# Minibinder variants against a MaoC-like domain-containing protein

The target is a MaoC-like domain-containing protein.

Target sequence: MTNVVNDQAPFSDVIHFEDFALGDHFRYGAYEMKRDEMIAFAEQFDPEPFHLDADAAKAMGWDDLIASGPHVCSAWRRMSKDAFTAADAFVSPGWDAIRWRMPVLVGHILTVTSEVIEARPLKSRPNLGYVEFNNVIRNQHDDITTTMVTKWMIHRRSGD

Starting binder sequence: MTRAEREERRMDPAERELLEYLRRRNRAVRRERAAALAAGDPAAAHPKERVRFFLGGKGFELPDPEDIAVADELFRRRVERLAREARR

Structure prediction before any mutation:
Amino acid sequence: MTNVVNDQAPFSDVIHFEDFALGDHFRYGAYEMKRDEMIAFAEQFDPEPFHLDADAAKAMGWDDLIASGPHVCSAWRRMSKDAFTAADAFVSPGWDAIRWRMPVLVGHILTVTSEVIEARPLKSRPNLGYVEFNNVIRNQHDDITTTMVTKWMIHRRSGD
Amino acid sequence: MTRAEREERRMDPAERELLEYLRRRNRAVRRERAAALAAGDPAAAHPKERVRFFLGGKGFELPDPEDIAVADELFRRRVERLAREARR
Repeated sequence: MTNVVNDQAPFSDVIHFEDFALGDHFRYGAYEMKRDEMIAFAEQFDPEPFHLDADAAKAMGWDDLIASGPHVCSAWRRMSKDAFTAADAFVSPGWDAIRWRMPVLVGHILTVTSEVIEARPLKSRPNLGYVEFNNVIRNQHDDITTTMVTKWMIHRRSGD
Repeated sequence: MTRAEREERRMDPAERELLEYLRRRNRAVRRERAAALAAGDPAAAHPKERVRFFLGGKGFELPDPEDIAVADELFRRRVERLAREARR
């Protein structure tokens, strides 16, 4: 099978399982944590006072409104979708080991480093490979805010 | 319009210049790899650098340290701009 590179469409080549190797790492983002979006998320999904009201968060000792943990995971998902938009992905079987290591505040700019910690073909699905990532989410001050392990099934290039 | 396309439109001229440099480099690297694969070079199947850097939905395969440094500079400038805008 011959791979044809289209020099008219940079950064749009389809990403397949074979493009991931154990120990590969990726840097992507950024995502701004905006007050109105944090409040809207919390109103719908996580209505704790310290996610809705900056004074409540300050009373708990934080400098400003803090983001819902699930919102930070959703920001990660948005960043990863944008970064891997060209991937011929199937589905994700889940996320593991989510740790919210420090508060994410209004105005934080989140970025991600992902490392491939497992990459293997799926015996039961010969046209798919399994890739597992360790993800580190940092703010603009290079503080680690969140770590999580994520899993992905992605199509193989050979069309099997 | 994708988020990446919206973000690109908001880049300042310095960021855009670095992005265009990386686009040219990425196209050149991919052409070179494709030619090497077509010529049967087994090393071309596994690029020397496996660090891939995505910025705003753009994927780069940048084997040269100099190109990686440009990508890091673009990333840094974008994060600084967004942080500055967030403080307003």

All structures and changes in binding described here are computed predictions, not measurements.

## Tyrosine in place of Phe54

The first mutant puts tyrosine in place of Phe54, on the binder's first strand, and the predicted effect is neutral. Phenylalanine lies against the target's Phe26, Ala83 and Phe84, with its backbone hydrogen-bonded to that of target Arg27. With tyrosine the binder shifts, and the ring meets Gly29, Asp82 and Ala83, apparently an even trade. The starting design stays.

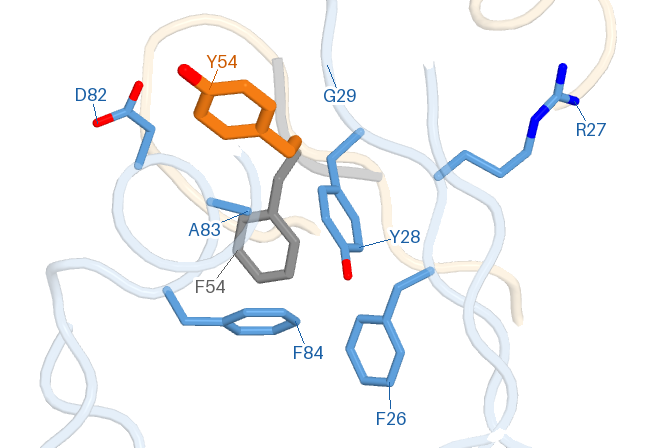
Tyrosine (orange) in place of Phe54 (gray), with target residues including Phe26, Asp82, Ala83 and Phe84 in blue. The close-ups each come from a single predicted structure, whose polar contacts are dashed; only those that persist from model to model count as bonds in the text.

## Tyrosine in place of Leu55

Tyrosine in place of Leu55, next along the strand, leaves predicted binding about the same. Neither side chain makes lasting contact with the target, which may be why. Elsewhere, binder Phe75 gains contact with target Arg27, while binder Arg3 stops packing against target Asp82. Leucine is kept.

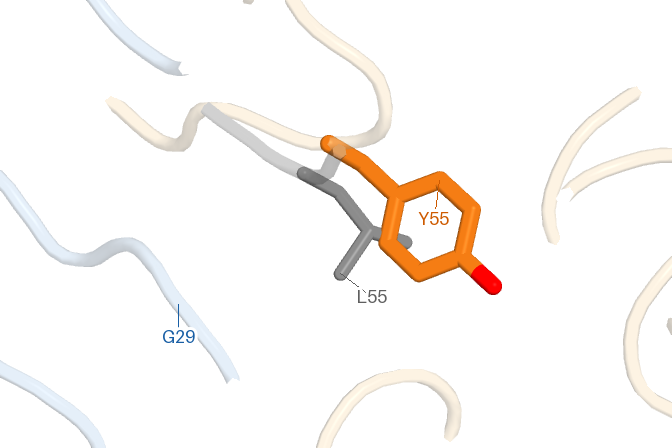
Tyrosine in place of Leu55, with the target's Gly29.

## Tryptophan in place of Arg78

With tryptophan in place of Arg78, in the binder's third helix, the predicted effect is positive. Arginine hydrogen-bonds to the backbone of target Gly29, whereas tryptophan rests against that residue. Glycine leaves its backbone exposed, which may suit a flat ring. The binder also shifts: its Arg3 loses a salt bridge to target Asp82 but escapes the like charge of the target's own Arg78. This mutant becomes the best design so far.

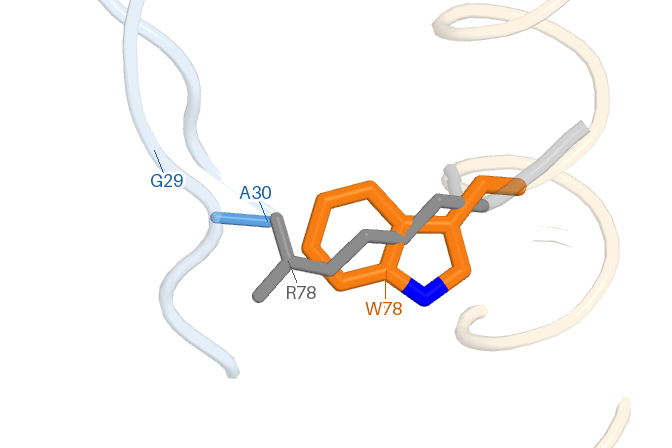
Tryptophan in place of binder Arg78, with the target's Gly29 and Ala30.

## Lysine in place of Ala86

Lysine in place of Ala86, near the end of the third helix, has a strongly negative predicted effect. Alanine sits against the target's Glu32 and Gly107, and with lysine the binder can no longer be placed reliably. Although lysine could in principle pair with Glu32, there may be too little room for it. Alanine stays.

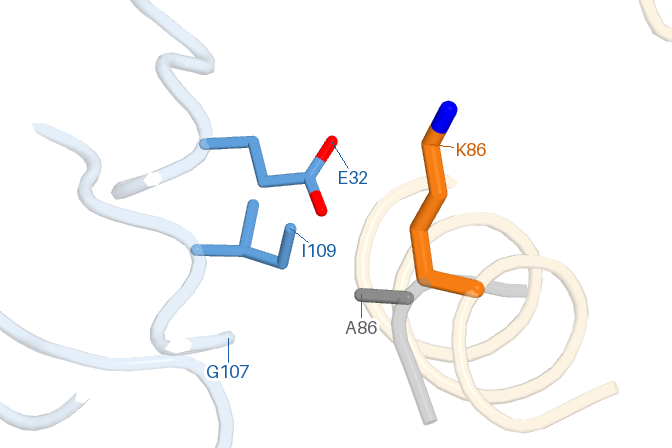
Lysine in place of Ala86, with the target's Glu32, Gly107 and Ile109.

## Tyrosines in place of Gly59 and Phe60, arginine in place of Glu80

This mutant has tyrosines in place of Gly59 and Phe60 on the second strand, and arginine in place of Glu80 in the third helix. The predicted effect is positive. Position 59 loses a faint contact with target Phe11, and neither tyrosine engages the target steadily. Arg80 just reaches target Gln140, unlike the glutamate, and binder Val51 now meets target Arg27. These small changes single out no replacement, and all three are carried forward.

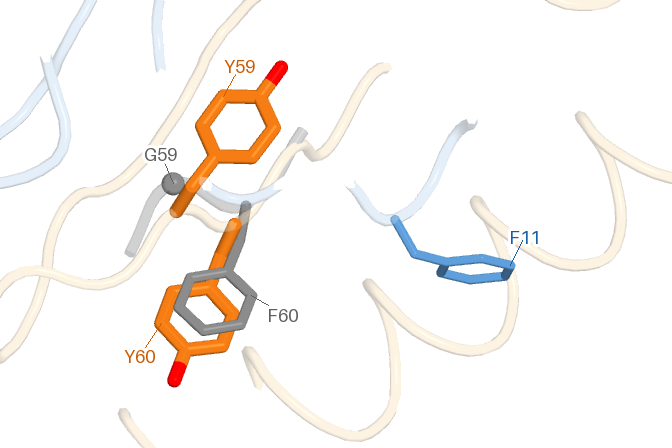
Tyrosines in place of Gly59 and Phe60, with the target's Phe11.

## Threonine in place of Pro63

For threonine in place of Pro63, in the loop after the second strand, the predicted effect is strongly positive. Neither residue holds a contact with the target, but others rearrange. Binder Val51 gains target His25, Tyr59 gains Val14, Phe54 exchanges Phe26 and Phe84 for Asp82, and Phe75 leaves Tyr28. Removing proline's backbone constraint may let the strands settle better against the target. This is now the best design so far.

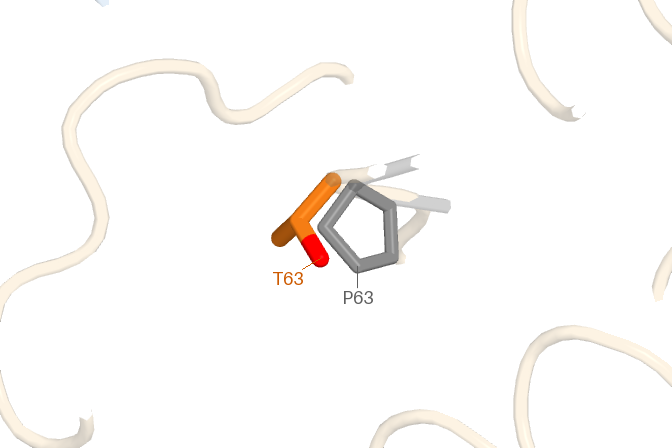
Threonine in place of Pro63, with no target residue near enough to show.

## Tyrosine in place of Arg80

The predicted effect of tyrosine in place of Arg80 is strongly negative. Arginine only grazes target Gln140, yet the mutant has no dependable bound arrangement. So light a contact does not explain the loss. Since glutamate and arginine are both accommodated, this helix position may prefer a flexible, charged side chain to a ring. Arg80 is retained.

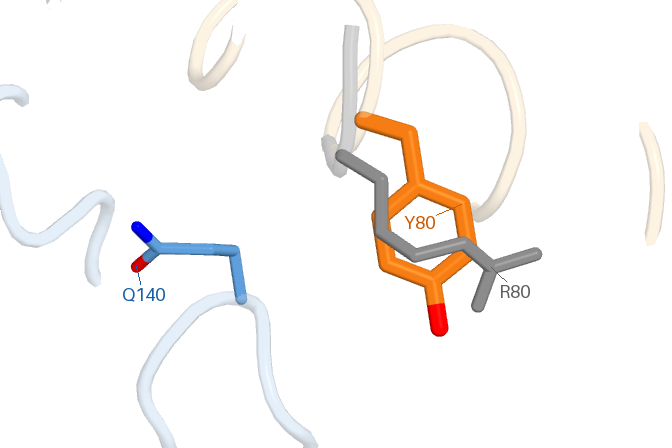
Tyrosine in place of Arg80, with the target's Gln140.

## Phenylalanine in place of Leu37

Phenylalanine in place of Leu37, in the second helix, is predicted to be neutral. Leucine has no stable partner on the target, and the ring merely brushes Val5 and Ala9 near the target's N-terminus, probably burying too little surface to matter. The replacement is dropped.

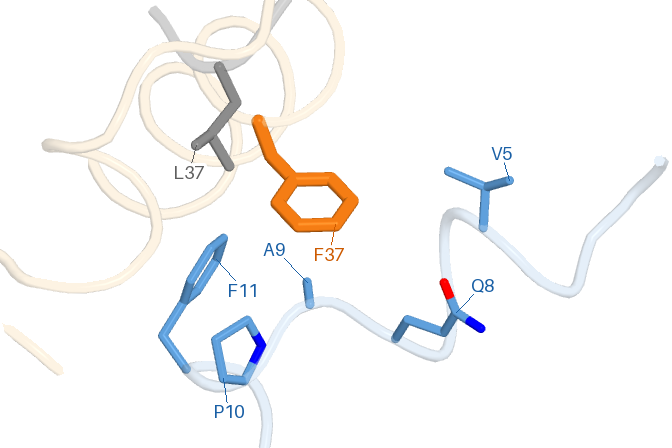
Phenylalanine in place of Leu37, with target residues including Val5 and Ala9.

## Methionine in place of Ala83

Putting methionine in place of the binder's Ala83, in the third helix, has a large negative predicted effect. Alanine fits against target Gln140. Methionine keeps that contact and extends to His141, but binder Ala86 parts from target Glu32. The longer side chain may prop the end of the helix away from the target. Alanine remains.

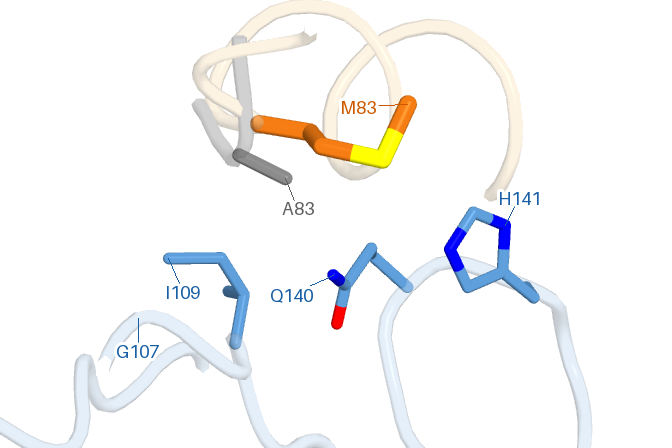
Methionine in place of binder Ala83, with the target's Gly107, Ile109, Gln140 and His141.

## Phenylalanine in place of Glu8

Predicted binding is essentially unchanged with phenylalanine in place of Glu8, in the first helix. Neither the acid nor the ring touches the target consistently, so the position seems to lie outside the interface. The best design so far keeps Glu8.

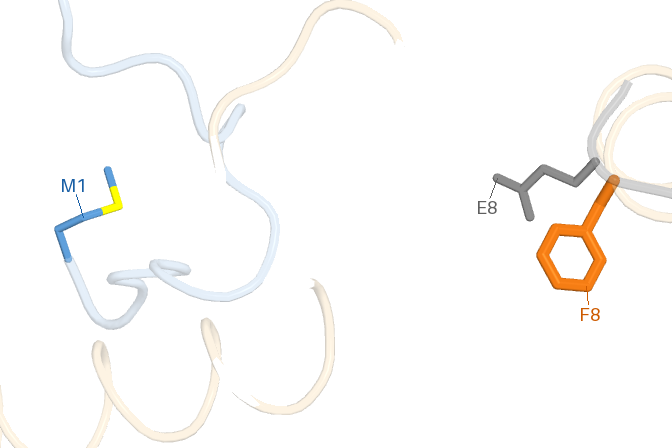
Phenylalanine in place of Glu8, with the target's Met1.

## Tyrosine in place of Ile68

With tyrosine in place of Ile68, early in the third helix, the predicted effect is negative. Isoleucine lightly touches target Arg27, while tyrosine finds no steady partner. Binder Val51 loses target His25, and Tyr59 moves from target Val14 to Ile15, although Arg50 gains contacts with Asp19 and Asp24. The bulkier ring may disturb the seating of the strands indirectly. Ile68 stays.

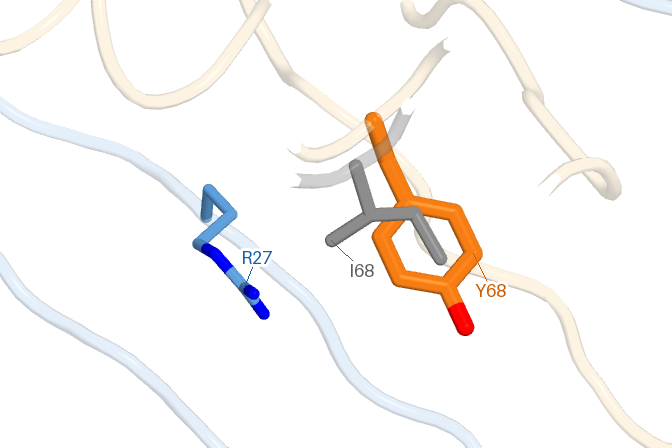
Tyrosine in place of Ile68, with the target's Arg27.

## Histidine in place of Arg50

Histidine in place of Arg50, on the first strand, has a negative predicted effect. Arginine forms a salt bridge with target Asp24 and pairs its backbone with His25. Histidine, shorter and mostly uncharged, offers only hydrogen bonding to Asp24. Binder Arg52 also loses its bond to the backbone of target Asp19, and Tyr59 leaves Val14. The charge pair plausibly anchors this end of the strand, and arginine is kept.

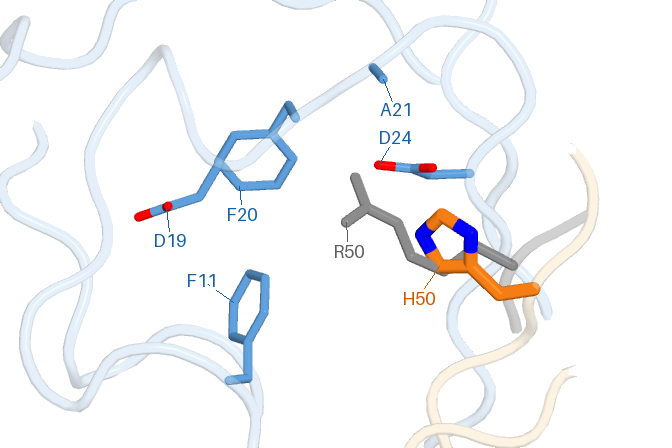
Histidine in place of Arg50, with target residues including Asp19 and Asp24.

## Methionine in place of Val51, valine in place of Phe54, isoleucine in place of Glu61

Here the strands carry methionine in place of Val51, valine in place of Phe54 and isoleucine in place of Glu61. Together, their predicted effect is strongly negative. Position 51 keeps target His25 but swaps Arg27 for Phe26. Val54 retains the backbone bond to Arg27 but loses Asp82, and Ile61 lies against Pro10 and Phe11, where glutamate only skimmed Phe11.

The binder shifts, breaking hydrogen bonds from its Arg50 and Tyr59 to the backbones of target His25 and Ala83, respectively. The new nonpolar contacts apparently cannot make up for this, though no single replacement can be blamed. None is kept.

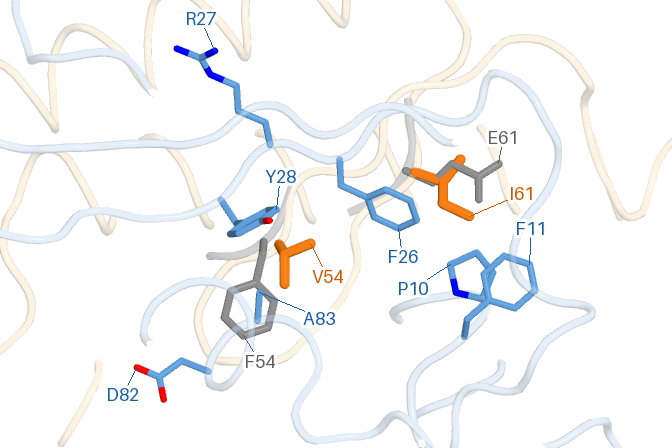
Valine in place of Phe54 and isoleucine in place of Glu61, with target residues including Pro10, Phe11, Tyr28 and Ala83.

## Histidine in place of Arg3, glycine in place of Lys58, threonine in place of Trp78

Combining histidine in place of Arg3, glycine in place of Lys58 and threonine in place of Trp78 gives a negative predicted effect. Position 3 has no persistent target contact before or after. Glycine removes the second strand's contact with target Gln8, and threonine lacks tryptophan's light touch on Gly29 and Ala30. The binder moves, and its Tyr59 leaves target Val14 and Phe26. Lost packing and a more flexible strand could both contribute, but cannot be separated here. The best design so far is unchanged.

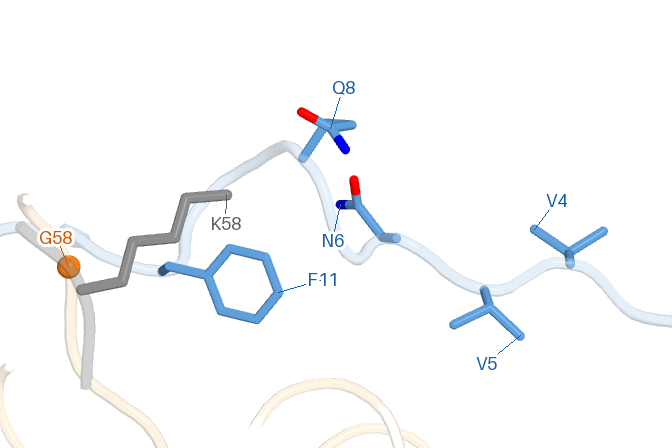
Glycine in place of Lys58, with target residues including Gln8 and Phe11.

## Tyrosine in place of Glu7, asparagines in place of Arg30 and Arg52

With tyrosine in place of Glu7 and asparagines in place of Arg30 and Arg52, the predicted effect is strongly negative. Position 7, in the first helix, stays unengaged. In the second helix, Asn30 meets target Pro10, where arginine grazed Asp7 and Ala9. On the first strand, Asn52 preserves backbone pairing with target His25 and Arg27 but loses the salt bridge to Asp24 and the bond to Asp19's backbone.

As the binder shifts, its Arg50 loses backbone pairing and Val51 leaves target His25 and Arg27. Losing Arg52's reach and charge is a plausible cause, though it is not tested alone. These replacements are discarded.

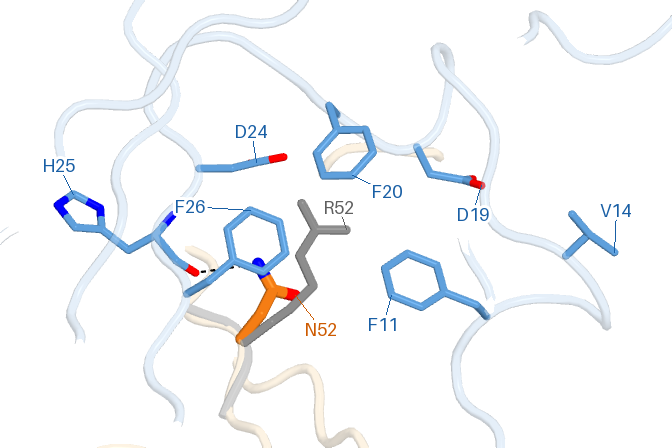
Asparagine in place of Arg52, with target residues including Asp19, Asp24, His25 and Phe26.

## The final design and what the predictions favor

The best design overall carries Tyr59, Tyr60, Thr63, Trp78 and Arg80. Its predicted binding is far better than that of the starting design, and its interface is modelled with confidence.

Final binder sequence: MTRAEREERRMDPAERELLEYLRRRNRAVRRERAAALAAGDPAAAHPKERVRFFLGGKYYELTDPEDIAVADELFRRWVRRLAREARR

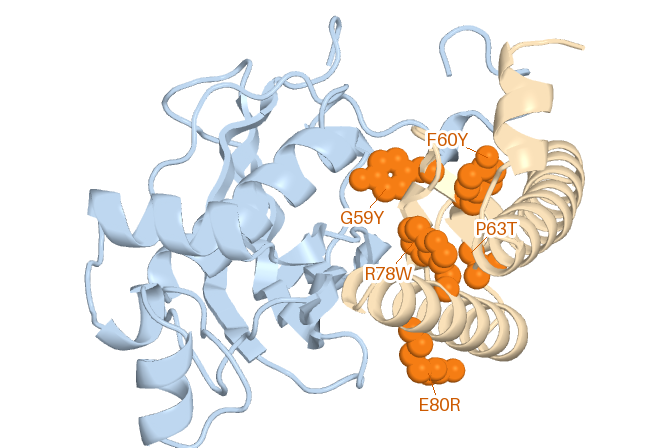
The final complex, with the target in pale blue, the binder in pale orange and side chains that differ from the start as orange spheres.

The predictions favor a binder strand, at positions 50 to 54, that pairs its backbone with the target's His25 and Arg27. Long, positive side chains at 50 and 52 suit target Asp24, with the more direct evidence at 50. Position 54 accepts either phenylalanine or tyrosine beside target Asp82 and Ala83. On the second strand, Lys58 meets target Gln8 and Tyr59 covers Val14, Phe26 and Ala83. In the following loop, threonine is much preferred to proline at 63, despite making no steady contact.

The third helix supplies most of the remaining interface. Its Asp72 pairs with target Arg27, and the nonpolar Phe75, Val79 and Leu82 cover the target's Ile109 and Thr111, although none of these positions is varied. Tryptophan is favored over arginine at 78, and small alanines at 83 and 86.

The predictions argue against long side chains at binder positions 83 and 86, tyrosine at 68 or 80, and removing positive charge opposite target Asp24. Aromatic rings at the peripheral positions 8, 37 and 55 bring no predicted gain.